Sequence changes in a nanobody interface with ubiquitin-related modifier 1

The target is ubiquitin-related modifier 1 from Pleosporineae, a small ubiquitin-like protein that also serves as a sulfur carrier in tRNA modification. The binder is a nanobody of 116 residues. The structures and the rankings of binding described here are all computed; no laboratory measurement supports them.

Target sequence: MSDDATIPITIEFSGGLEILFANQKKYNLSLPTKDESGEPATVAFLVRYLCDHIMKDPRKELFVLDDTVRPGILVLINEADWELEGEDKYQVQKDDHIMFVSTLHGG

Starting design: QVQLQESGGGLVQAGGSLRLSCVASGRQVKYERNVWFRQAPGKERKFVAAILHVAPVDAESVKGRFTISRDNAKNTVHLQMNSLKPEDTAVYYCHSKRQEMKHSYWGKGTQVTVSS

Predicted starting complex, target first:
């Protein structure tokens, strides 16, 4: 194995955000269970991971502000609004389906 | 203060239709991200549909059956629900969030009950 423990998750982009990710709406990822500091992987880590390893477009500012998704992006964790799940502090779980919804121009 | 008020719920037979409305005060719906969520007994609130300016996004479980729309003149968001199934039985909540703001607002909910 070339990496530490990982978990399978599904990431989906909708509304135009997929343009930042090679126009691919759905990704099946093997996410490391630990972040850069060795703490359990959260949505905050997932967002950095997407920007660092998956995003092909250099315009990170259309997705992230202040180390979290831009406030106008709808984040759904297993169809629940992430506001109900702890937002970027939610610890990512095996088989989670996490969807990011917004237009590319913040609308 | 933003207030959201849902209406249009009720009892309907499977295969029927209902039209939900969410009237907003304190903010204009055209500047908000408007979302419908639903909560079945004992379950968490789950996404149904969102309207992003003019483009709708629907949950897979309701795709092709539900249509979210906005009436800016009446400051109202609608959810047209067709081909209803017993599985659609839930309290439906209107949810509003202004772009670039952390605060969001929920209505009190309207009950939809679909009998088989």
């Amino acid at each position: 194995m070339s990496d530490d423990a990982t978990i399978p998750i599904t990431i989906e982009f909708s509304g135009g955000l997929e343009i930042l990710f090679a126009n691919q709406k759905k990704y099946n990822l093997s996410l490391p269970t630990k972040d850069e500091s060795g703490e359990p992987a959260t949505v905050a880590f997932l967002v950095r991971y997407l920007c660092d390893h998956i995003m092909k477009d250099p315009r990170k500012e259309l997705f992230v502000l202040d180390d979290t998704v831009r406030p106008g992006i709808l984040v759904l964790i297993n169809e629940a609004d992430w506001e109900l799940e702890g937002e970027d502090k939610y610890q990512v779980q095996k088989d989670d389906h996490i969807m990011f919804v917004s237009t590319l121009h913040g609308g | 203060q933003v207030q959201l008020q849902e209406s249009g719920g009720g009892l309907v037979q499977a295969g029927g239709s209902l039209r939900l409305s969410c009237v907003a005060s304190g903010r204009q719906v055209k500047y908000e991200r408007n979302v419908w969520f639903r909560q079945a007994p004992g379950k968490e609130r789950k996404f149904v549909a969102a309207i992003l300016h003019v483009a709708p996004v629907d949950a897979e479980s309701v795709k092709g059956r539900f249509t979210i729309s906005r009436d800016n003149a009446k400051n109202t968001v609608h959810l047209q629900m067709n081909s209803l199934k017993p599985e659609d039985t839930a309290v439906y909540y209107c949810h509003s969030k202004r772009q670039e703001m952390k605060h969001s607002y929920w209505g009190k909910g309207t009950q939809v009950t679909v009998s088989s």

Both chains are numbered sequentially from their first residue, so the nanobody numbers follow no antibody scheme. The target's site centres on a nonpolar strand surface, Leu74, Leu76, Met99 and Val101. Around it lie the loop from Arg70 to Ile73, the acidic residues Asp81 and Glu83, and the C-terminal tail from Ser102 to Gly107. In the starting model, binder framework residues Phe37 and Phe47 cover Leu76, while CDR2 faces Val101 and the tail, and CDR3 faces Arg70, Glu83 and Gly106. Each design below is compared with the incumbent, the best design so far.

Design 1. The changes are Lys97Val, Glu100Tyr and Met101Leu, all in CDR3. In the starting design, Lys97 forms a salt bridge with target Glu83, Glu100 forms one with target Arg70, and Met101 has only slight contact with Pro71. Binding by this variant is predicted to trail that of the incumbent, which stays in place. Val97 now rests against Gly72, and Tyr100 packs against Arg70 and Gly106 while its backbone hydrogen-bonds with that of Pro71. Leu101 adds little. A likely reason is charge: without Glu100, binder Arg33 sits near target Arg70 with no acid between them to offset the repulsion.

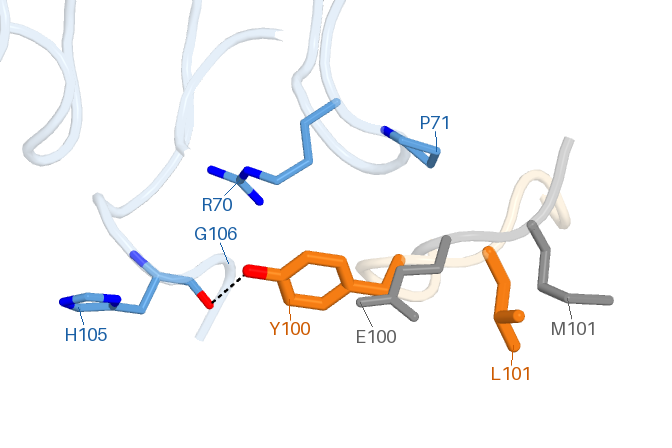
Close-up of Glu100Tyr and Met101Leu, with the old side chains gray, the new ones orange and target residues Arg70, Pro71, His105 and Gly106 blue. Dashes in these pictures mark polar contacts in a single prediction; some don't hold up in repeat predictions, and the text doesn't count them.

Design 2. Two CDR2 changes, Ala50Asp and Val57Tyr, are made to the starting design. Ala50 grazes target Leu74, and Val57 packs against Val101. The likely effect of the pair is that predicted binding gets weaker, so the incumbent is kept. Asp50 lies loosely by Val101 and Tyr57 moves onto Met99. Arg33 gains hydrogen bonds to the backbones of Val101 and Ser102, but Leu52 loses Val101. An acidic side chain probably suits this nonpolar strand surface poorly, though the two changes are not separated.

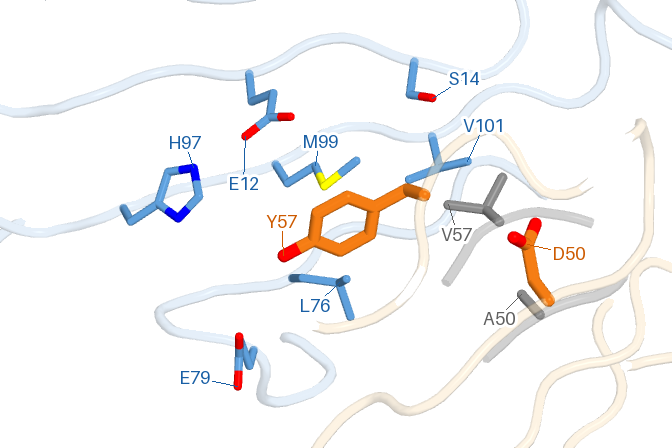
Close-up of Val57Tyr and Ala50Asp, with target residues including Ser14, Leu76, Met99 and Val101.

Design 3. The changes are Leu52Gly in CDR2 and Ser104Ala in CDR3. Leu52 packs against target Val101 and Ser102; Ser104 hydrogen-bonds to Glu83. With both in place, binding is expected to decrease relative to the incumbent, which again stands. Gly52 has only a faint contact with Thr103, Ala104 only a faint one with Glu83, and His53 no longer packs against Gly107. Both new residues are too small or too plain to replace what is removed, which probably explains the loss.

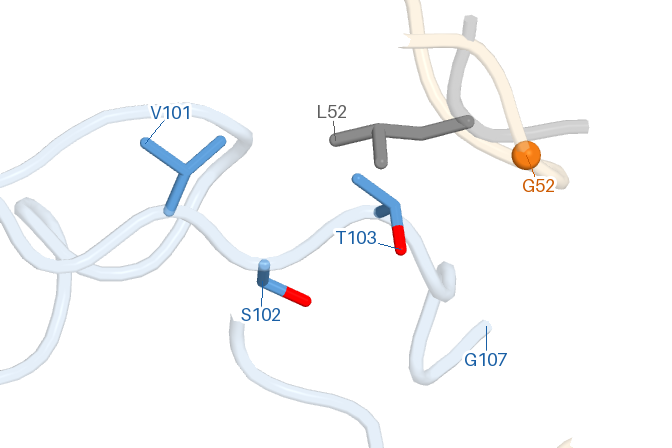
Close-up of Leu52Gly, with target residues Val101, Ser102, Thr103 and Gly107.

Design 4. Ala50Met and Ser104Phe put larger side chains at two positions of the incumbent, where Ala50 touches target Leu74 lightly and Ser104 hydrogen-bonds to Glu83. Binding by this variant is predicted to fall far behind that of the incumbent, which is retained. Met50 packs against Val101 and Phe104 against Glu83, but Leu52 loses Val101 and Ser102, and His53 loses its packing on Gly107. The added bulk may push neighbouring CDR2 residues away from the target.

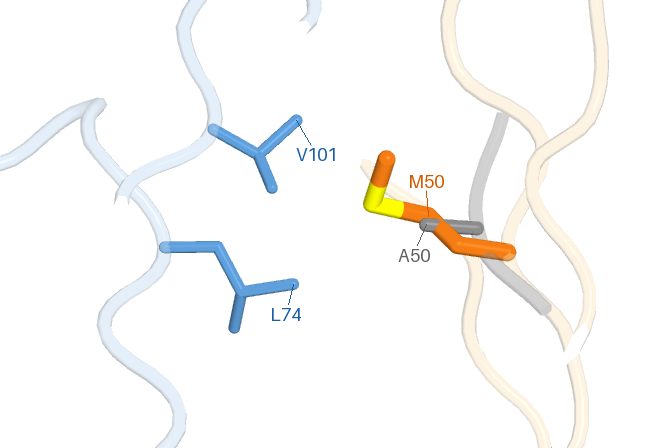
Close-up of Ala50Met, with target residues Leu74 and Val101.

Design 5. The neighbouring changes Leu52Arg and His53Asn are tested together. Leu52 packs against target Val101 and Ser102, and the His53 side chain hydrogen-bonds to the backbone of Gly107 and packs there. The likely effect of the two changes is weaker binding by prediction, and the incumbent does not change. Arg52 reaches Thr103 and Leu104, while Asn53 has only loose contacts along the tail. Arg33 shifts to the backbone of Ile73 and to Thr103. Arg52 finds no acidic partner here, so its charge probably brings little benefit.

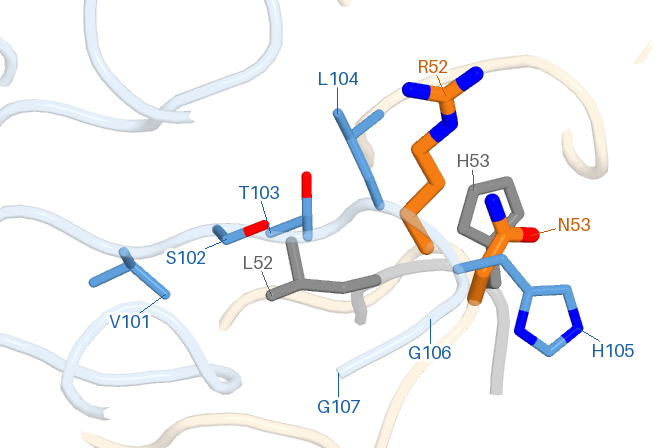
Close-up of Leu52Arg and His53Asn, with target residues from Val101 to Gly107.

Design 6. The changes are Val57Gly, which removes a side chain packed against target Val101, and Glu100Val, which removes the salt bridge to Arg70. Once this variant is considered, predicted binding decreases relative to the incumbent, still the starting design. Gly57 has no steady contact and Val100 only brushes Pro71. Leu52 also loses Ser102, and His53 loses its packing on Gly107. The lost nonpolar packing and the lost charge pair may both contribute.

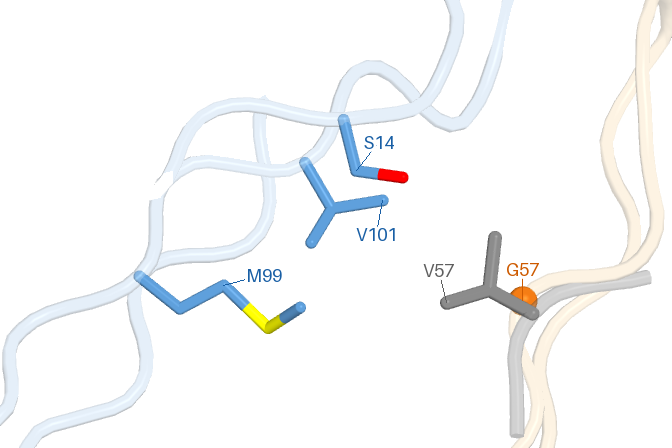
Close-up of Val57Gly, with target residues Ser14, Met99 and Val101.

Design 7. Two CDR3 changes, Gln99Ala and Lys102Pro, come next. The Gln99 side chain hydrogen-bonds to the backbone of target Gly106, whereas Lys102 has no steady contact. Binding by this variant is predicted to surpass that of the incumbent, and it becomes the new incumbent. Ala99 and Pro102 themselves touch the Pro71 region only lightly. Elsewhere, Val35 and Lys97 now pack against Leu74 and Val57 against Ser14, although His53 loses its packing on Gly107. The added packing on Leu74 may outweigh the lost hydrogen bond.

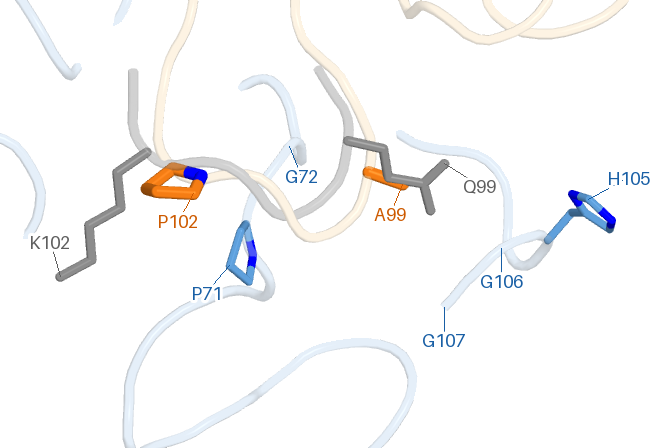
Close-up of Gln99Ala and Lys102Pro, with target residues Pro71, Gly72, His105, Gly106 and Gly107.

Design 8. Arg33Leu and Lys97Asp are made to the design 7 sequence. There, Arg33 packs against target Gly72 and hydrogen-bonds to its backbone and to Ser102; Lys97 packs against Gly72 and Leu74 and forms salt bridges with Asp81 and Glu83. The likely effect of the pair is much weaker binding, by prediction, and the incumbent is kept. The model settles on no reliable placement, so new contacts cannot be described. Asp97 would probably be repelled by the same two acids that Lys97 pairs with.

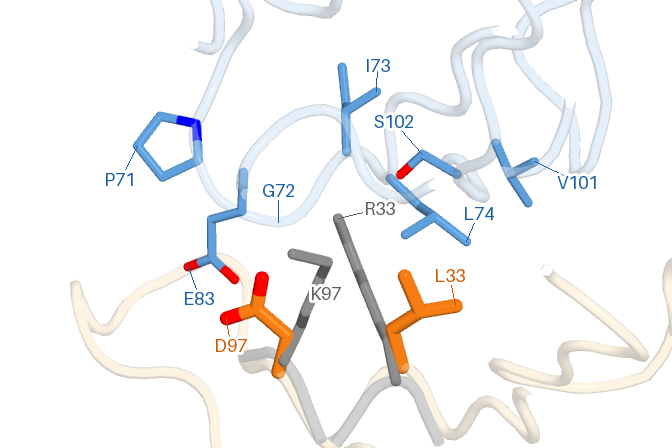
Close-up of Arg33Leu and Lys97Asp, with target residues including Gly72, Leu74, Glu83 and Ser102.

Design 9. The changes are Ala55Glu, at a CDR2 position with no steady contact, and Ser104Arg, at the residue hydrogen-bonded to target Glu83. Binding is expected to decrease greatly relative to the incumbent, which remains design 7. Glu55 only grazes Gly15. Arg104 forms salt bridges with Asp81 and Glu83, yet His95 loses its hydrogen bond to Asp81, Lys97 its packing on Leu74, and Arg45 its packing on Leu84. Arg104 may crowd residues already serving this acidic patch, but the contacts do not fully explain so large a drop.

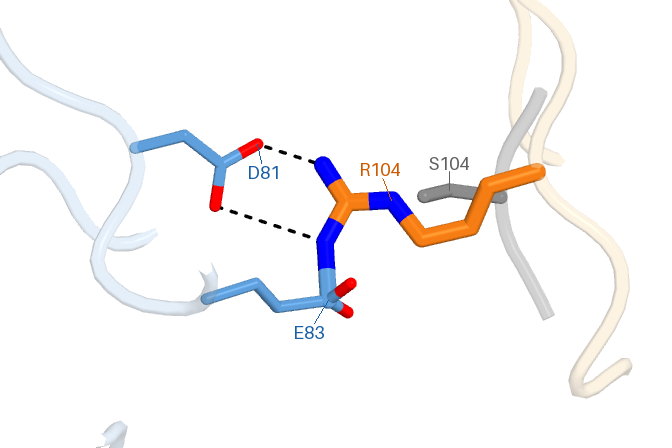
Close-up of Ser104Arg, with target residues Asp81 and Glu83.

Design 10. His53Tyr and Ser104Asp are introduced together. In the incumbent, His53 touches target Thr103 lightly and Ser104 hydrogen-bonds to Glu83. Binding by this variant is predicted to trail that of the incumbent by a wide margin, and design 7 is retained. Again no dependable placement emerges, and the fate of either side chain is unclear. Asp104 beside Glu83 would bring like charges together, a plausible source of trouble.

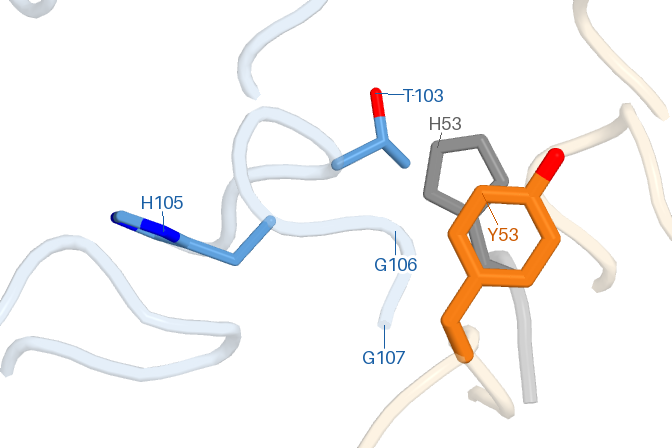
Close-up of His53Tyr, with target residues Thr103, His105, Gly106 and Gly107.

Design 11. The CDR2 changes Leu52Asn and Val57Ile replace a leucine packed against target Ser102 and Thr103 and a valine packed against Ser14 and Val101. The likely effect is much weaker predicted binding, so design 7 stays the incumbent. Asn52 keeps only Thr103 and Ile57 only Val101. Arg33 leaves Gly72 and Ser102 for the backbone of Ile73, Leu74 and Thr103. The reduced packing may matter, but the contacts alone do not account for the size of the loss.

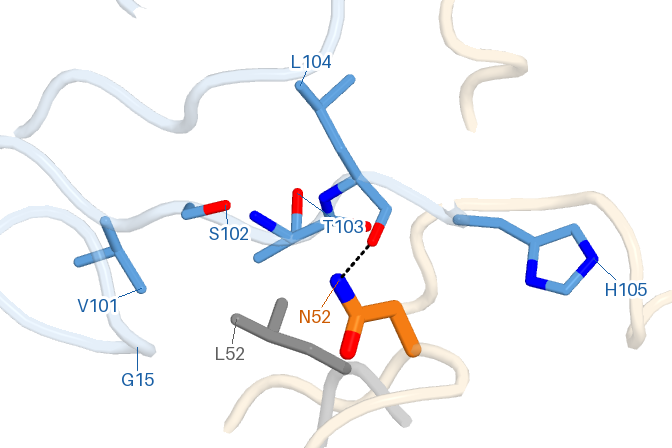
Close-up of Leu52Asn, with target residues including Gly15, Val101, Ser102 and Thr103.

Design 12. The changes are Arg33Met and His53Val. Arg33 packs against target Gly72 and hydrogen-bonds to its backbone and to Ser102, while His53 barely meets Thr103. With both changes, predicted binding decreases relative to the incumbent, which is not replaced. Met33 packs against Leu74, Val101 and Ser102, and Val53 and Val54 meet His105. In exchange, Lys97 loses its salt bridge to Asp81, Trp106 its hydrogen bond to Glu83, and Leu52 its packing on Ser102. The lost polar contacts may outweigh the new nonpolar ones.

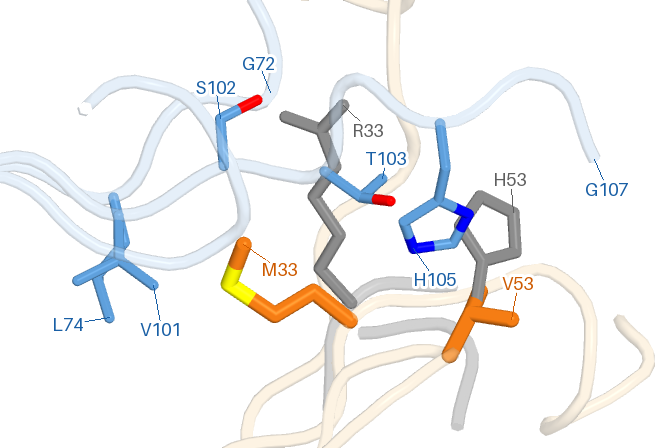
Close-up of Arg33Met and His53Val, with target residues including Gly72, Leu74, Val101 and His105.

Design 13. Leu52Glu replaces a side chain packed against target Ser102 and Thr103, and Ala99Arg replaces one lying loosely by Pro71, Gly72 and Gly106. Binding by this variant is predicted to be far weaker than that of the incumbent, and design 7 carries on. Glu52 has only slight contacts. Arg99 packs against Gly72 but comes close to Arg70, while Arg33 loses Ser102 and Val35 loses Leu74. Repulsion between Arg99 and Arg70 is a likely contributor.

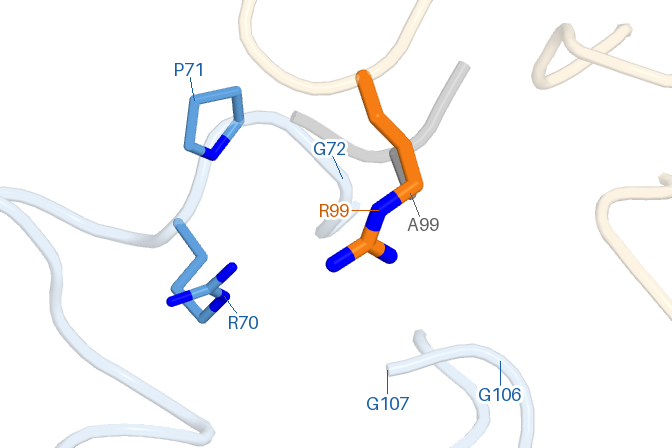
Close-up of Ala99Arg, with target residues Arg70, Pro71, Gly72, Gly106 and Gly107.

Design 14. Arg33Met and Glu100Tyr are combined on the design 7 sequence. Arg33 holds target Gly72 and Ser102 as before; Glu100 forms a salt bridge with Arg70 and a backbone hydrogen bond with Pro71. The likely effect of the pair is stronger predicted binding, and this variant becomes the incumbent. Met33 packs against Leu74 and Val101. Tyr100 packs against Arg70, His105 and Gly106, keeps the backbone bond, and its side chain hydrogen-bonds to the backbone of Leu104. Losing both Arg33 and Glu100 probably avoids the unbalanced charge seen in design 1, though neither change is tested alone.

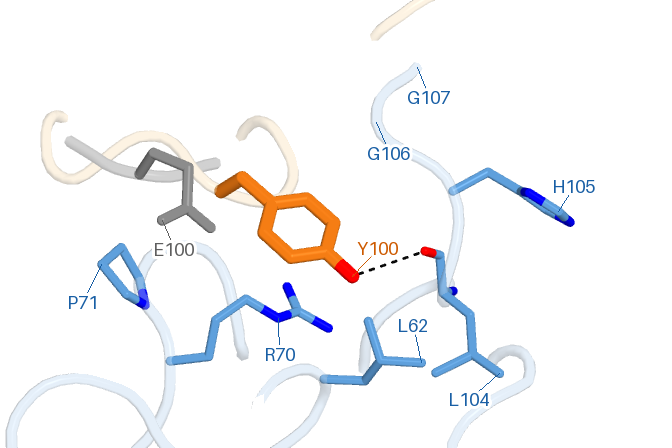
Close-up of Glu100Tyr, with target residues including Leu62, Arg70, Leu104 and His105.

Design 15. Leu52Ser and Tyr100Phe are made to design 14. Leu52 there packs against target Gly15, Val101, Ser102 and Thr103, and Tyr100 has the contacts just described. Predicted binding is expected to stay about level with the incumbent, and design 14 is kept. Ser52 makes only slight contacts. Phe100 gives up the side-chain hydrogen bond to Leu104 but packs against Leu62, Arg70, Leu104 and His105. The ring's nonpolar packing may offset the lost polar contact.

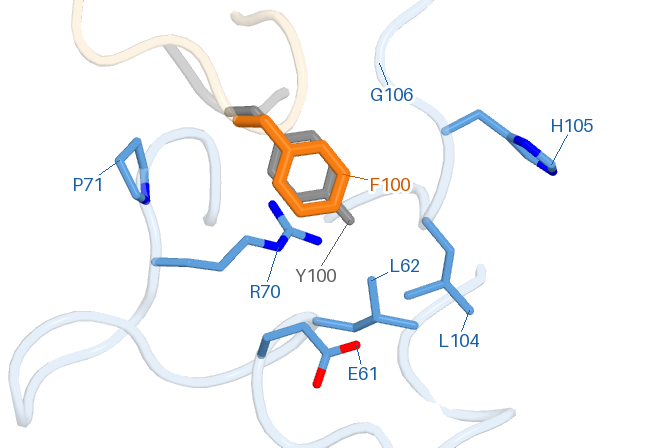
Close-up of Tyr100Phe, with target residues including Leu62, Arg70, Pro71, Leu104 and His105.

Design 16. Three changes, Leu52Val, His53Gly and Lys97Met, are made to design 14. Leu52 packs as in design 15's comparison, the His53 side chain hydrogen-bonds to the backbone of target Gly107, and Lys97 packs against Gly72 and Leu74. Binding by this variant is predicted to surpass that of the incumbent, and it takes that place. Val52 keeps Gly15 and Thr103, Gly53 has no steady contact, and Met97 still packs against Gly72 and Leu74. A nonpolar Met97 probably suits Leu74 better than a charged lysine, but the three effects are not separated.

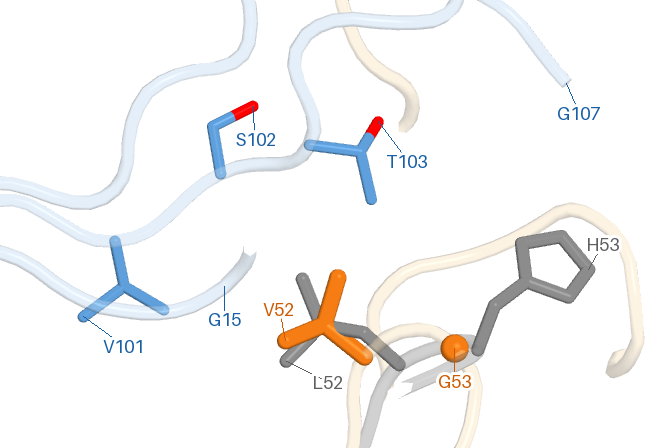
Close-up of Leu52Val and His53Gly, with target residues Gly15, Val101, Ser102, Thr103 and Gly107.

Design 16 is the overall best, and its binding is predicted to be far stronger than that of the starting design. It carries Arg33Met, Leu52Val, His53Gly, Lys97Met, Gln99Ala, Glu100Tyr and Lys102Pro.

Final design: QVQLQESGGGLVQAGGSLRLSCVASGRQVKYEMNVWFRQAPGKERKFVAAIVGVAPVDAESVKGRFTISRDNAKNTVHLQMNSLKPEDTAVYYCHSMRAYMPHSYWGKGTQVTVSS

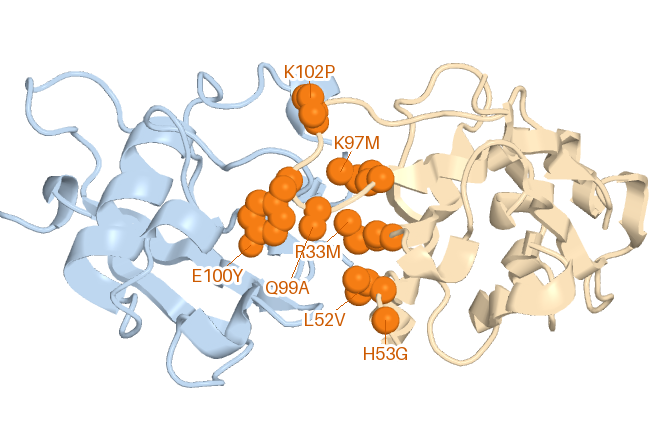
The whole final complex, with the target pale blue, the binder pale orange and the side chains that differ from the start shown as orange spheres.

The predictions favor a binder that covers the target's Leu74 surface with nonpolar side chains. Framework Phe37 and Phe47 do this throughout, and Met33 and Met97 join them in the final design; Lys46 and the Phe47 backbone hold Asn78 and Glu79. None of these framework residues is varied, so their importance is inferred from contacts alone. Position 100 favors an aromatic residue against Arg70 and the tail, provided Arg33 is gone: tyrosine appears in a weaker design with Arg33 and in stronger ones with Met33.

Position 52 seems to want a modest aliphatic side chain. Glycine, arginine, asparagine and glutamate there all occur in weaker designs, while serine occurs in one that holds level. Position 57 is best left as valine and position 104 as serine, since every replacement tried falls in a weaker design. Position 99 appears to accept a small residue, and position 53 can apparently do without a side chain. Above all, the predictions advise against adding positive charge near Arg70 or negative charge near Asp81 and Glu83. Because every design combines changes, these remain tendencies, not isolated effects.